The target is a Tat pathway signal sequence domain protein from Paracoccaceae.

Target sequence: MAVLSRLFALALLAASPATAQTDPVHLELNALHPRDGACQMVFVAQNDSGADLERLVLEAVLFDPDGRVAALTLLDMQDLPAGRMRVRSFEIAGLACDQVSRLLINGVSACEPEGPGCAQPLALESRVPVEVLQ

Starting nanobody, numbered sequentially along its chain: QLQLVESGGGLVQPGGSLRLSCEASGSTFSIYLFAWYRQAPGKQRELVAWINSGGNTAYADSVKGRFTISRDNAKNTVYLQMNSLRPEDTAIYYCAAFIFGDGELVNHWGKGTPVTVSS

Predicted structure:
């Protein structure tokens, strides 16, 4: 009498580690407020990376309506705690708001601590007639 | 293509002055935005000043009132006049030029000129 023991192989479904995608830092150009011969830009930032940022400084390039590079500025976002929203304002000296057509995030001047909150690309949005690029 | 050569760096005492020059050769000088950056040892590069094609300027807070950027389109040269120099101004100073074309930012960088302000 041959007893066939059928071994049921438990197929361990190894969940492949999902490719770890950190959610990005979100940056929205929310408003432009005219100042005498200058332009105040209002940004809304949200750090969805899962790690606190103690400092983020972005280099931005501004274009005029003719498509010329019209200004450089630093966007000092300061601290961006994980999962929290911050509003940051910047005045662009020497450039009126109607002379801003596009904004390019040209690079990261500072990002501390090094980690997932420093990863590129950012998630970019605009609520004003100024395109935001990277 | 546009090539940038900085000059005028050197050793200077605190309170002294230097004038940096950035001579450009190649493409049309007049349509570029020019900037001076600096990088001290062990620190990140920082923007110092810029001048656009229309002659508008801006400065980092740390240099306002002490540094003046200018351009001479006839000589294809950008200047940084640095007055009242401080030890913290010690860095390699880089000239950069920026233009937007064909859907991208084109940038050009010089090799840098060292400035040392010894106390």
């Amino acid at each position: 009498m041959a007893v066939l023991s059928r071994l049921f192989a438990l197929a361990l479904l190894a969940a492949s580690p999902a490719t770890a995608q950190t959610d990005p830092v979100h940056l929205e150009l929310n408003a432009l407020h005219p100042r005498d011969g200058a332009c105040q830009m209002v940004f809304v930032a949200q750090n969805d990376s899962g790690a606190d940022l103690e400092r983020l400084v972005l280099e931005a390039v501004l274009f005029d309506p003719d498509g010329r590079v019209a200004a450089l500025t630093l966007l000092d976002m300061q601290d961006l705690p994980a999962g929290r929203m911050r509003v940051r304002s910047f005045e662009i000296a020497g450039l009126a708001c109607d002379q801003v057509s596009r904004l390019l995030i040209n690079g990261v001047s500072a990002c501390e601590p090094e980690g997932p909150g420093c990863a590129q690309p950012l998630a970019l949005e605009s609520r004003v007639p100024v395109e935001v690029l990277q | 293509q546009l090539q940038l050569v900085e000059s005028g760096g050197g050793l200077v005492q605190p309170g002294g002055s230097l004038r940096l020059s950035c001579e450009a050769s190649g493409s049309t000088f007049s349509i570029y935005l020019f900037a001076w950056y600096r990088q001290a040892p062990g620190k990140q590069r920082e923007l110092v000043a810029w001048i656009n094609s229309g002659g508008n300027t801006a400065y980092a807070d740390s240099v306002k009132g002490r540094f003046t950027i200018s351009r001479d389109n006839a000589k294809n040269t950008v200047y940084l006049q640095m007055n009242s120099l401080r030890p913290e101004d010690t860095a390699i100073y880089y000239c950069a030029a920026f233009i937007f074309g064909d859907g991208e930012l084109v940038n050009h960088w010089g090799k840098g000129t060292p400035v040392t302000v010894s106390s």

All structures and binding effects described here are computed predictions, and none has been measured.

The first mutant is A35I/I99Q. In the starting binder, A35 in CDR1 only grazes target L72, and I99 in CDR3 only grazes target V69. Is the pair a gain, a loss or a wash? A predicted loss. The mutant cannot be placed reliably on the target, so no contacts explain the result, and either edit could be responsible. The starting design remains the current lead.

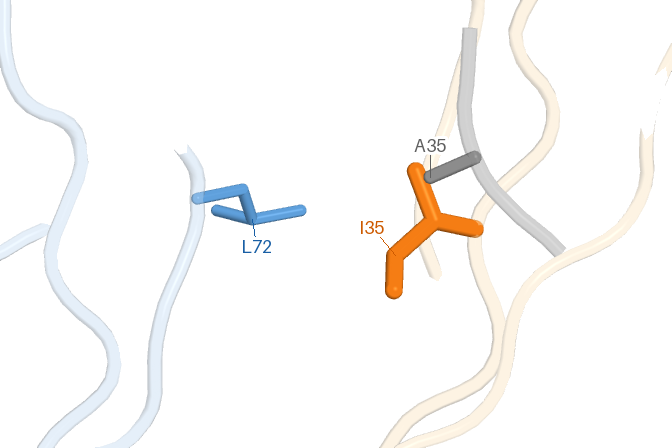
A35I beside target L72, with the old side chain in gray, the new one in orange and target residues in blue. Here and below, any dashes link polar atoms that lie close in one sampled model; the text counts only contacts that most of the models share.

Binder L33, in CDR1, rests against target V69, A70, A71 and L72. Can we make L33M without worrying about losing binding? No, binding is predicted to drop. No dependable bound arrangement emerges. Methionine is also hydrophobic, so this stretch may prefer the branched shape of leucine to a longer, more flexible chain.

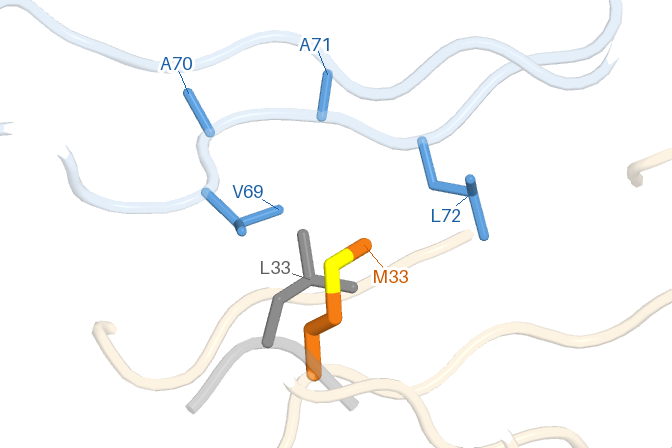
L33M with target V69, A70, A71 and L72.

N56L replaces a CDR2 asparagine that hydrogen-bonds to the backbone of target G94. Does it reduce how well the binder holds on? No, the modelled hold becomes firmer, and this mutant becomes the current lead. L56 lies against target G94 and L95, while binder L33 loses its contact with target A70. Nonpolar contact with the loop around G94 seems to be worth more than the hydrogen bond, perhaps because water can readily replace such a bond.

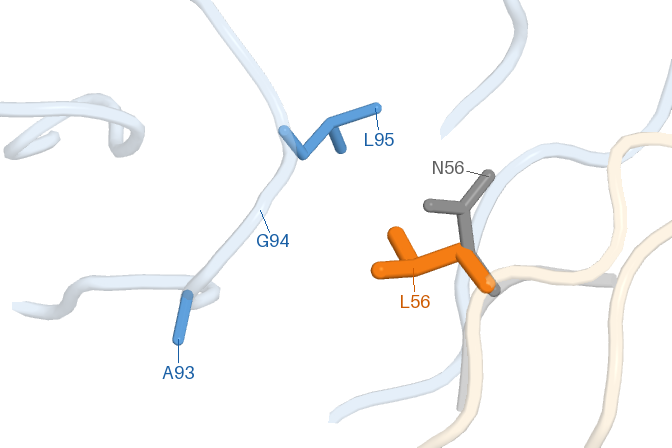
N56L beside target A93, G94 and L95.

Also in CDR2, binder S53 just brushes target R68. What happens to binding in the S53Y mutant? It is expected to stay about the same, and the edit is not kept. Y53 hydrogen-bonds to target D64 and leans on target R68, V69 and A70. These added contacts bring no clear benefit, possibly because fixing a large side chain in place and stripping water from charged neighbors offset them.

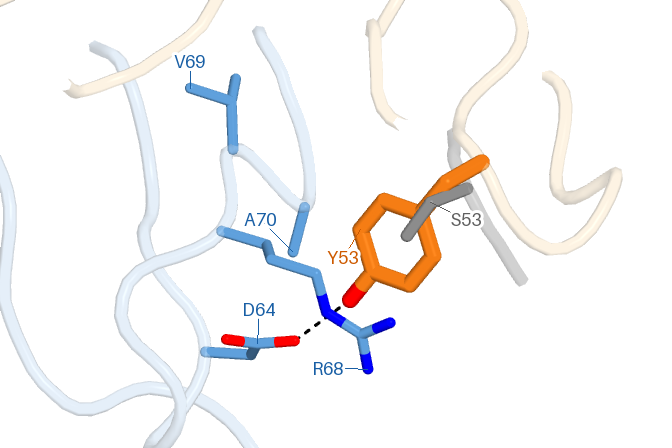
S53Y with target D64, R68, V69 and A70.

L33Y/G101E changes the binder leucine that meets target V69, A71 and L72, along with a CDR3 glycine that has no lasting target contact. Does this mutant retain less affinity than the current lead? Yes, it is predicted to retain far less. Its position on the target is uncertain. Tyrosine may be too bulky for the leucine's place, or losing glycine may restrict the shape of CDR3, and the two effects cannot be separated.

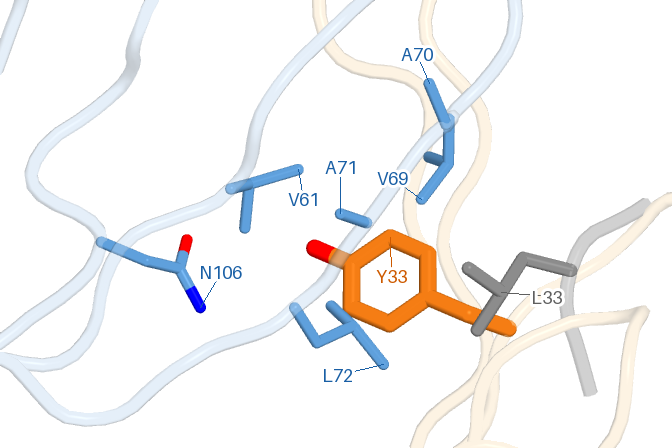
L33Y among target V61, V69, A70, A71, L72 and N106.

In CDR3, I99 lightly touches target V69, and F100 sits against target F63 and R102. Does I99V/F100D undermine what the current lead already does well? No, it builds on it, with better predicted binding, and both edits are carried forward. V99 skims target G67 and V69, while D100 contacts target F63 and G67 and forms a salt bridge with R102. Pairing a negative charge with that arginine is plausibly one useful way to engage it, though the valine may also contribute.

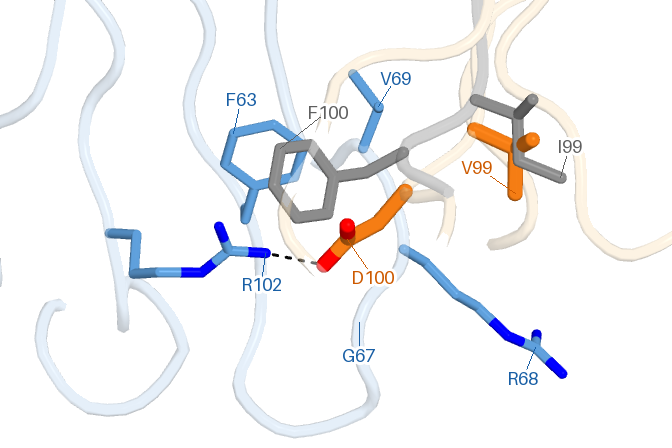
I99V/F100D with target F63, G67, R68, V69 and R102.

Binder W50, in CDR2, covers target A71 and L72 and hydrogen-bonds to the L72 backbone. A quick check on W50M: gain, loss or wash? A large computed loss. The mutant finds no convincing fit on the target. Methionine has neither the broad ring of tryptophan nor its NH donor, so the edit probably costs both the close fit and the hydrogen bond.

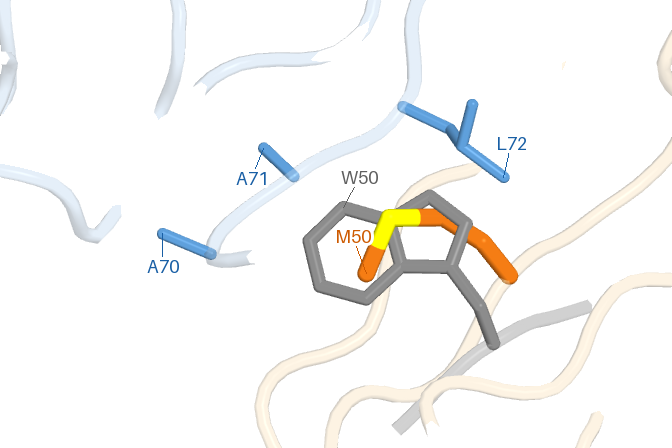
W50M beside target A70, A71 and L72.

In the current lead, L56 touches target G94, and D100 meets target F63 and G67 while pairing with R102. Can we order L56D/D100F and expect to keep binding? No, predicted binding falls steeply. D56 hardly reaches target G94, F100 contacts target F63 and R102 without a salt bridge, and binder F98 loses contact with target V69. Phenylalanine occupied position 100 in earlier leads, which casts suspicion on the short, charged D56, but giving up the salt bridge may matter too.

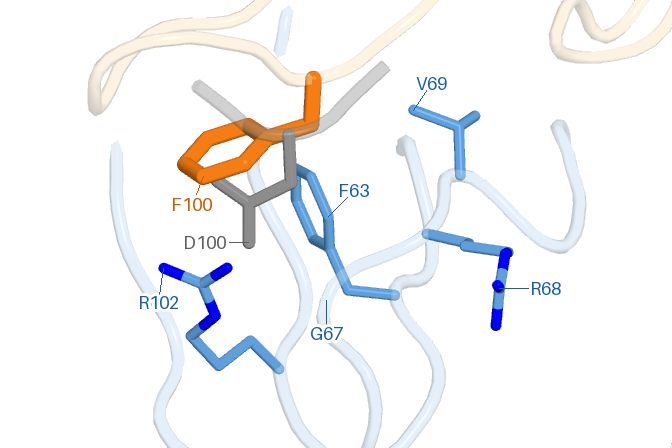
D100F with target F63, G67, R68, V69 and R102.

I31Q/L33F alters two CDR1 residues: I31, which leans on target R68, and L33, which lies over target V69, A71 and L72. Might this loosen the binder's hold? Yes, the modelled hold is greatly reduced. There is no trustworthy complex from which to read new contacts. A second aromatic at position 33 accompanies a second large loss, suggesting limited room there, although neither was tried alone.

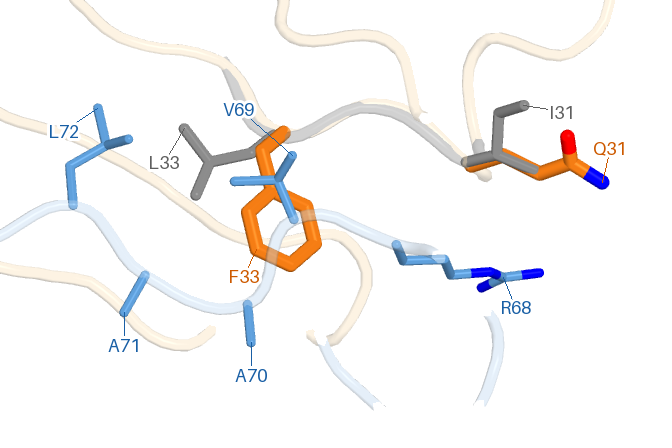
I31Q/L33F laid onto the earlier design's pose, with target R68, V69, A70, A71 and L72.

L33Q/D100I puts a polar amide where binder L33 meets target V69, A71 and L72, and removes the aspartate that touches target F63 and G67 and pairs with R102. What becomes of binding? It is predicted to go far down. How this mutant would sit on the target is unresolved. Glutamine likely suits those nonpolar residues poorly, and isoleucine cannot form the salt bridge, so both edits may carry a cost.

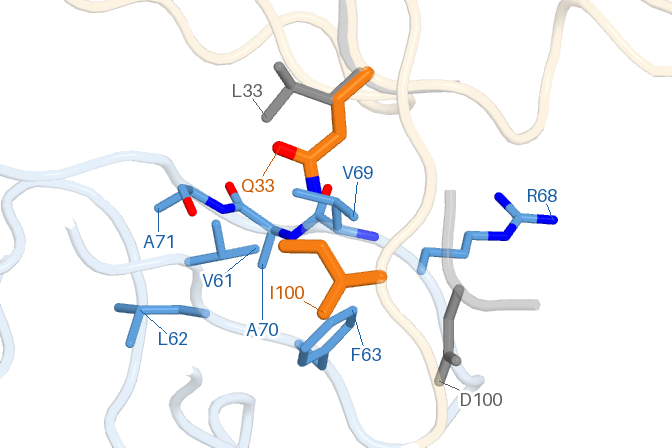
L33Q/D100I superimposed on the earlier design's pose, with target V61, L62, F63, R68, V69, A70 and A71.

L56A shortens the binder leucine that rests on target G94. Is the mutant left with less affinity than the current lead? Yes, its computed affinity is much lower. A56 makes no consistent contact with the target, and a new contact between framework Y37 and target E59 does not make up the difference. This single edit suggests that position 56 needs enough length to reach the target loop, and that being nonpolar is insufficient.

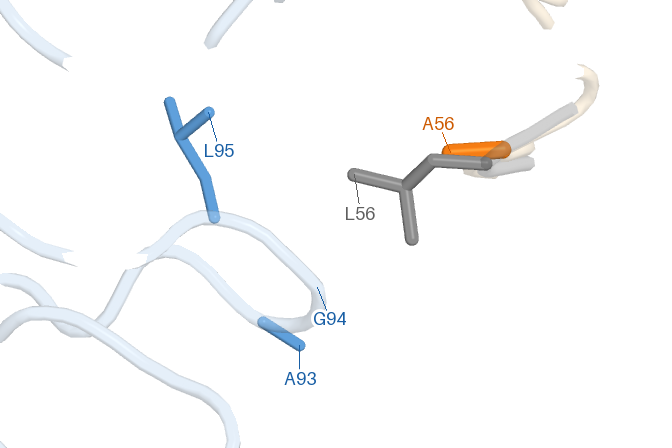
L56A beside target A93, G94 and L95.

Binder N52, in CDR2, hydrogen-bonds to the backbone of target A70, and F98, in CDR3, presses against target V69 and L72. Does N52Y/F98W undermine the current lead? Yes, it badly undermines predicted binding. The mutant has no well-defined placement. Both edits enlarge residues already in contact with the target, so crowding is a reasonable guess, as is loss of the asparagine's hydrogen bond.

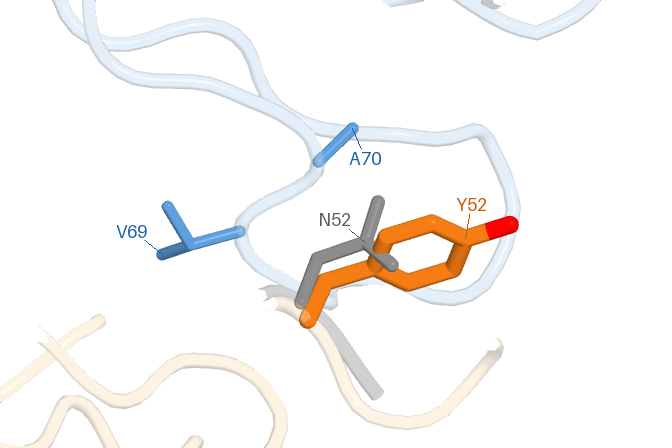
N52Y laid onto the earlier design's pose, beside target V69 and A70.

V99R/D100W replaces a binder valine that skims target G67 and V69, together with the aspartate that contacts target F63 and G67 and forms the salt bridge to R102. Gain, loss or wash? A predicted gain, and this mutant becomes the current lead. R99 only grazes target V69, W100 lies against target F63 and R102, and binder L105 loses its contact with F63. The salt bridge is evidently dispensable. A broad indole ring can pair favorably with both an aromatic ring and an arginine, which may explain the gain, but its share cannot be separated from that of R99.

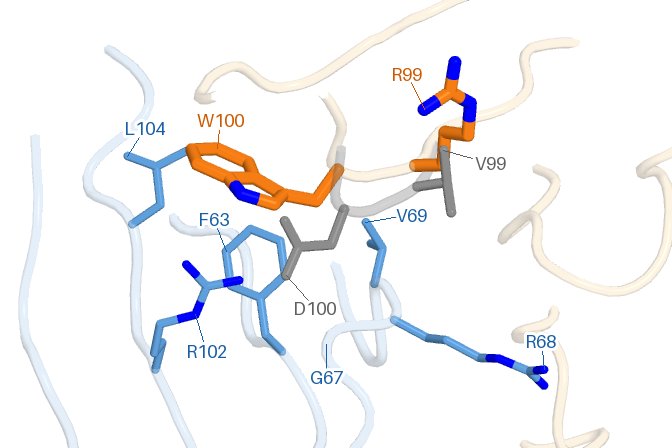
V99R/D100W with target F63, G67, R68, V69, R102 and L104.

L33V/A35Y shrinks the binder residue lying over target V69, A71 and L72 and enlarges the one that just reaches L72. Can we make this trade without losing binding? No, binding is expected to drop sharply. No reliable complex is obtained. Valine may fall short of the target surface, or tyrosine may not fit where alanine sat, a possibility that also applies to the earlier isoleucine at position 35.

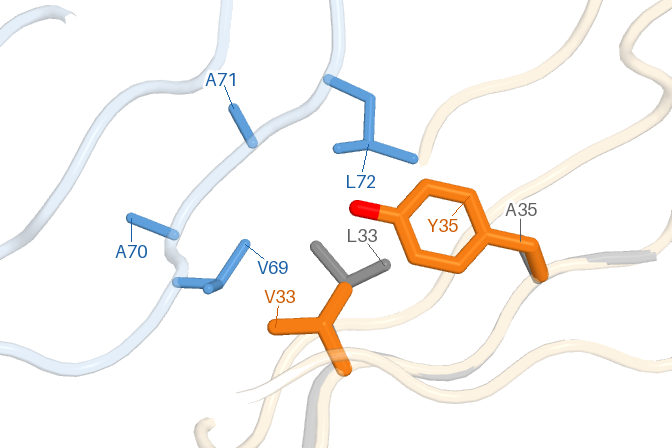
L33V/A35Y superimposed on the earlier design's pose, with target V69, A70, A71 and L72.

Binder L33 still contacts target V69, A71 and L72, and binder S53 still brushes target R68. Does L33M/S53Q weaken the hold on the target? Yes, the predicted hold is far weaker. M33 touches target V69, A70, A71 and L72, Q53 rests against target R68 and hydrogen-bonds to it, and binder Y37 gains a hydrogen bond to target E59. However, binder W50 loses target I92, and binder L56 loses target L95. Those nonpolar contacts may matter more than the new ones, and the result agrees with the earlier loss from L33M alone.

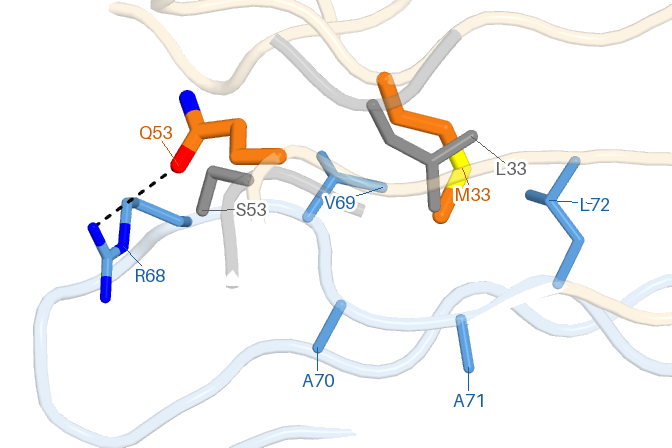
L33M/S53Q with target R68, V69, A70, A71 and L72.

F98T/W100M removes two CDR3 rings, that of F98 on target V69 and L72 and that of W100 on target F63 and R102. Where does binding go? It goes far down in the prediction. T98 keeps only target V69 and M100 only target F63, although binder L105 regains contact with F63. Each smaller side chain reaches just part of what the ring covered, so lost surface is the likely cause, at either position or both.

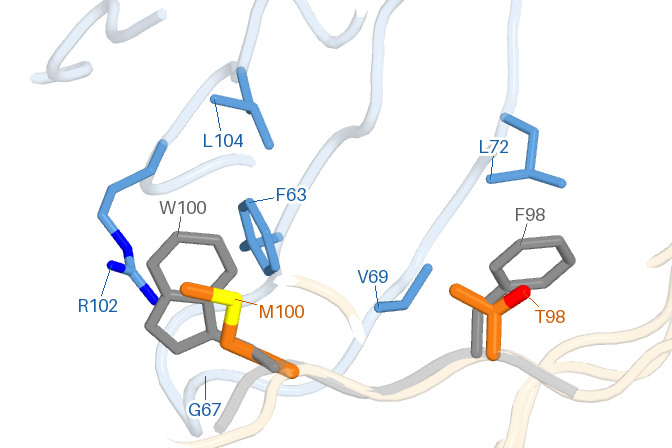
F98T/W100M with target F63, G67, V69, L72, R102 and L104.

In the current lead, L56 lies against target G94 and L95, and F98 against target V69 and L72. Does L56D/F98Y retain less affinity? Yes, its modelled affinity is far lower. Y98 keeps both target partners, whereas D56 scarcely touches G94. Binder W50 also loses target I92, while binder L33 gains target A70. The contacts point toward the aspartate, as they do for L56D/D100F, though a penalty for burying the tyrosine hydroxyl cannot be excluded.

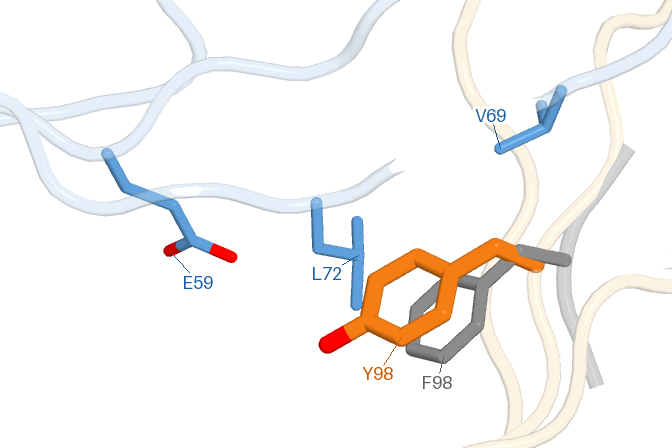
F98Y beside target E59, V69 and L72.

N52R/F98R puts arginines in place of the binder asparagine bonded to the backbone of target A70 and the phenylalanine covering target V69 and L72. Does it undercut what the current lead does well? Yes, predicted binding suffers greatly. With no credible bound structure, the reason is conjecture: long, charged side chains probably fit poorly against this largely nonpolar stretch.

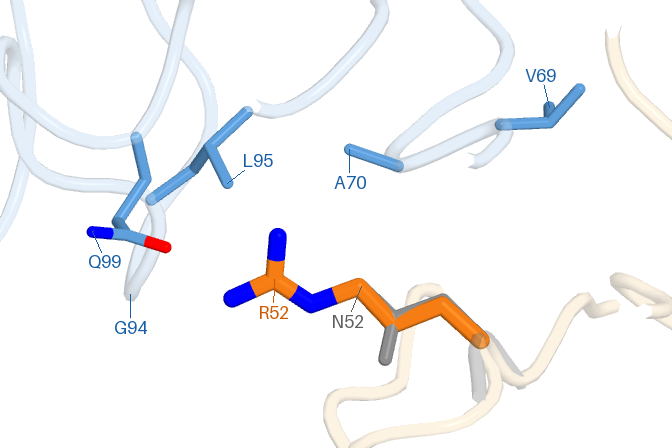
N52R laid onto the earlier design's pose, with target V69, A70, G94, L95 and Q99.

The best design overall is the one reached with V99R/D100W. It differs from the start by N56L/I99R/F100W, is predicted to bind far better, and has a confidently modelled interface.

Final sequence: QLQLVESGGGLVQPGGSLRLSCEASGSTFSIYLFAWYRQAPGKQRELVAWINSGGLTAYADSVKGRFTISRDNAKNTVYLQMNSLRPEDTAIYYCAAFRWGDGELVNHWGKGTPVTVSS

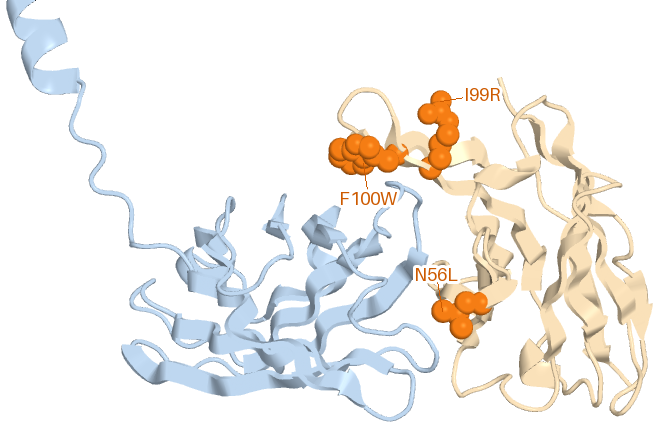
The whole final complex, with the target in pale blue, the binder in pale orange and the side chains that differ from the start as orange spheres.

The predictions favor a binder that covers the target's nonpolar stretch from V69 to L72 with closely fitting hydrophobic side chains. Binder L33, W50 and F98 do this, helped by framework L47, while binder W50 and N52 hydrogen-bond to the target backbone at L72 and A70. Single edits support keeping leucine at 33 and tryptophan at 50. The case for phenylalanine at 98, asparagine at 52 and a small residue at 35 rests on paired edits and is less certain.

Around that core, the predictions favor leucine at binder position 56, apparently because it is nonpolar and long enough to reach target G94 and L95. At binder position 100 they favor a side chain that engages both target F63 and R102. Aspartate does well alongside V99, and tryptophan does better alongside R99, which itself makes little contact. Binder L105 adds a nonpolar contact with target V61.

The changes to avoid, by these predictions, are reshaping binder L33, putting alanine or aspartate at 56, trading the interface rings for methionine or threonine, and bringing extra bulk or charge into the core. Added contacts from position 53 show no predicted benefit, so preserving the nonpolar fit appears to matter more than collecting hydrogen bonds around it.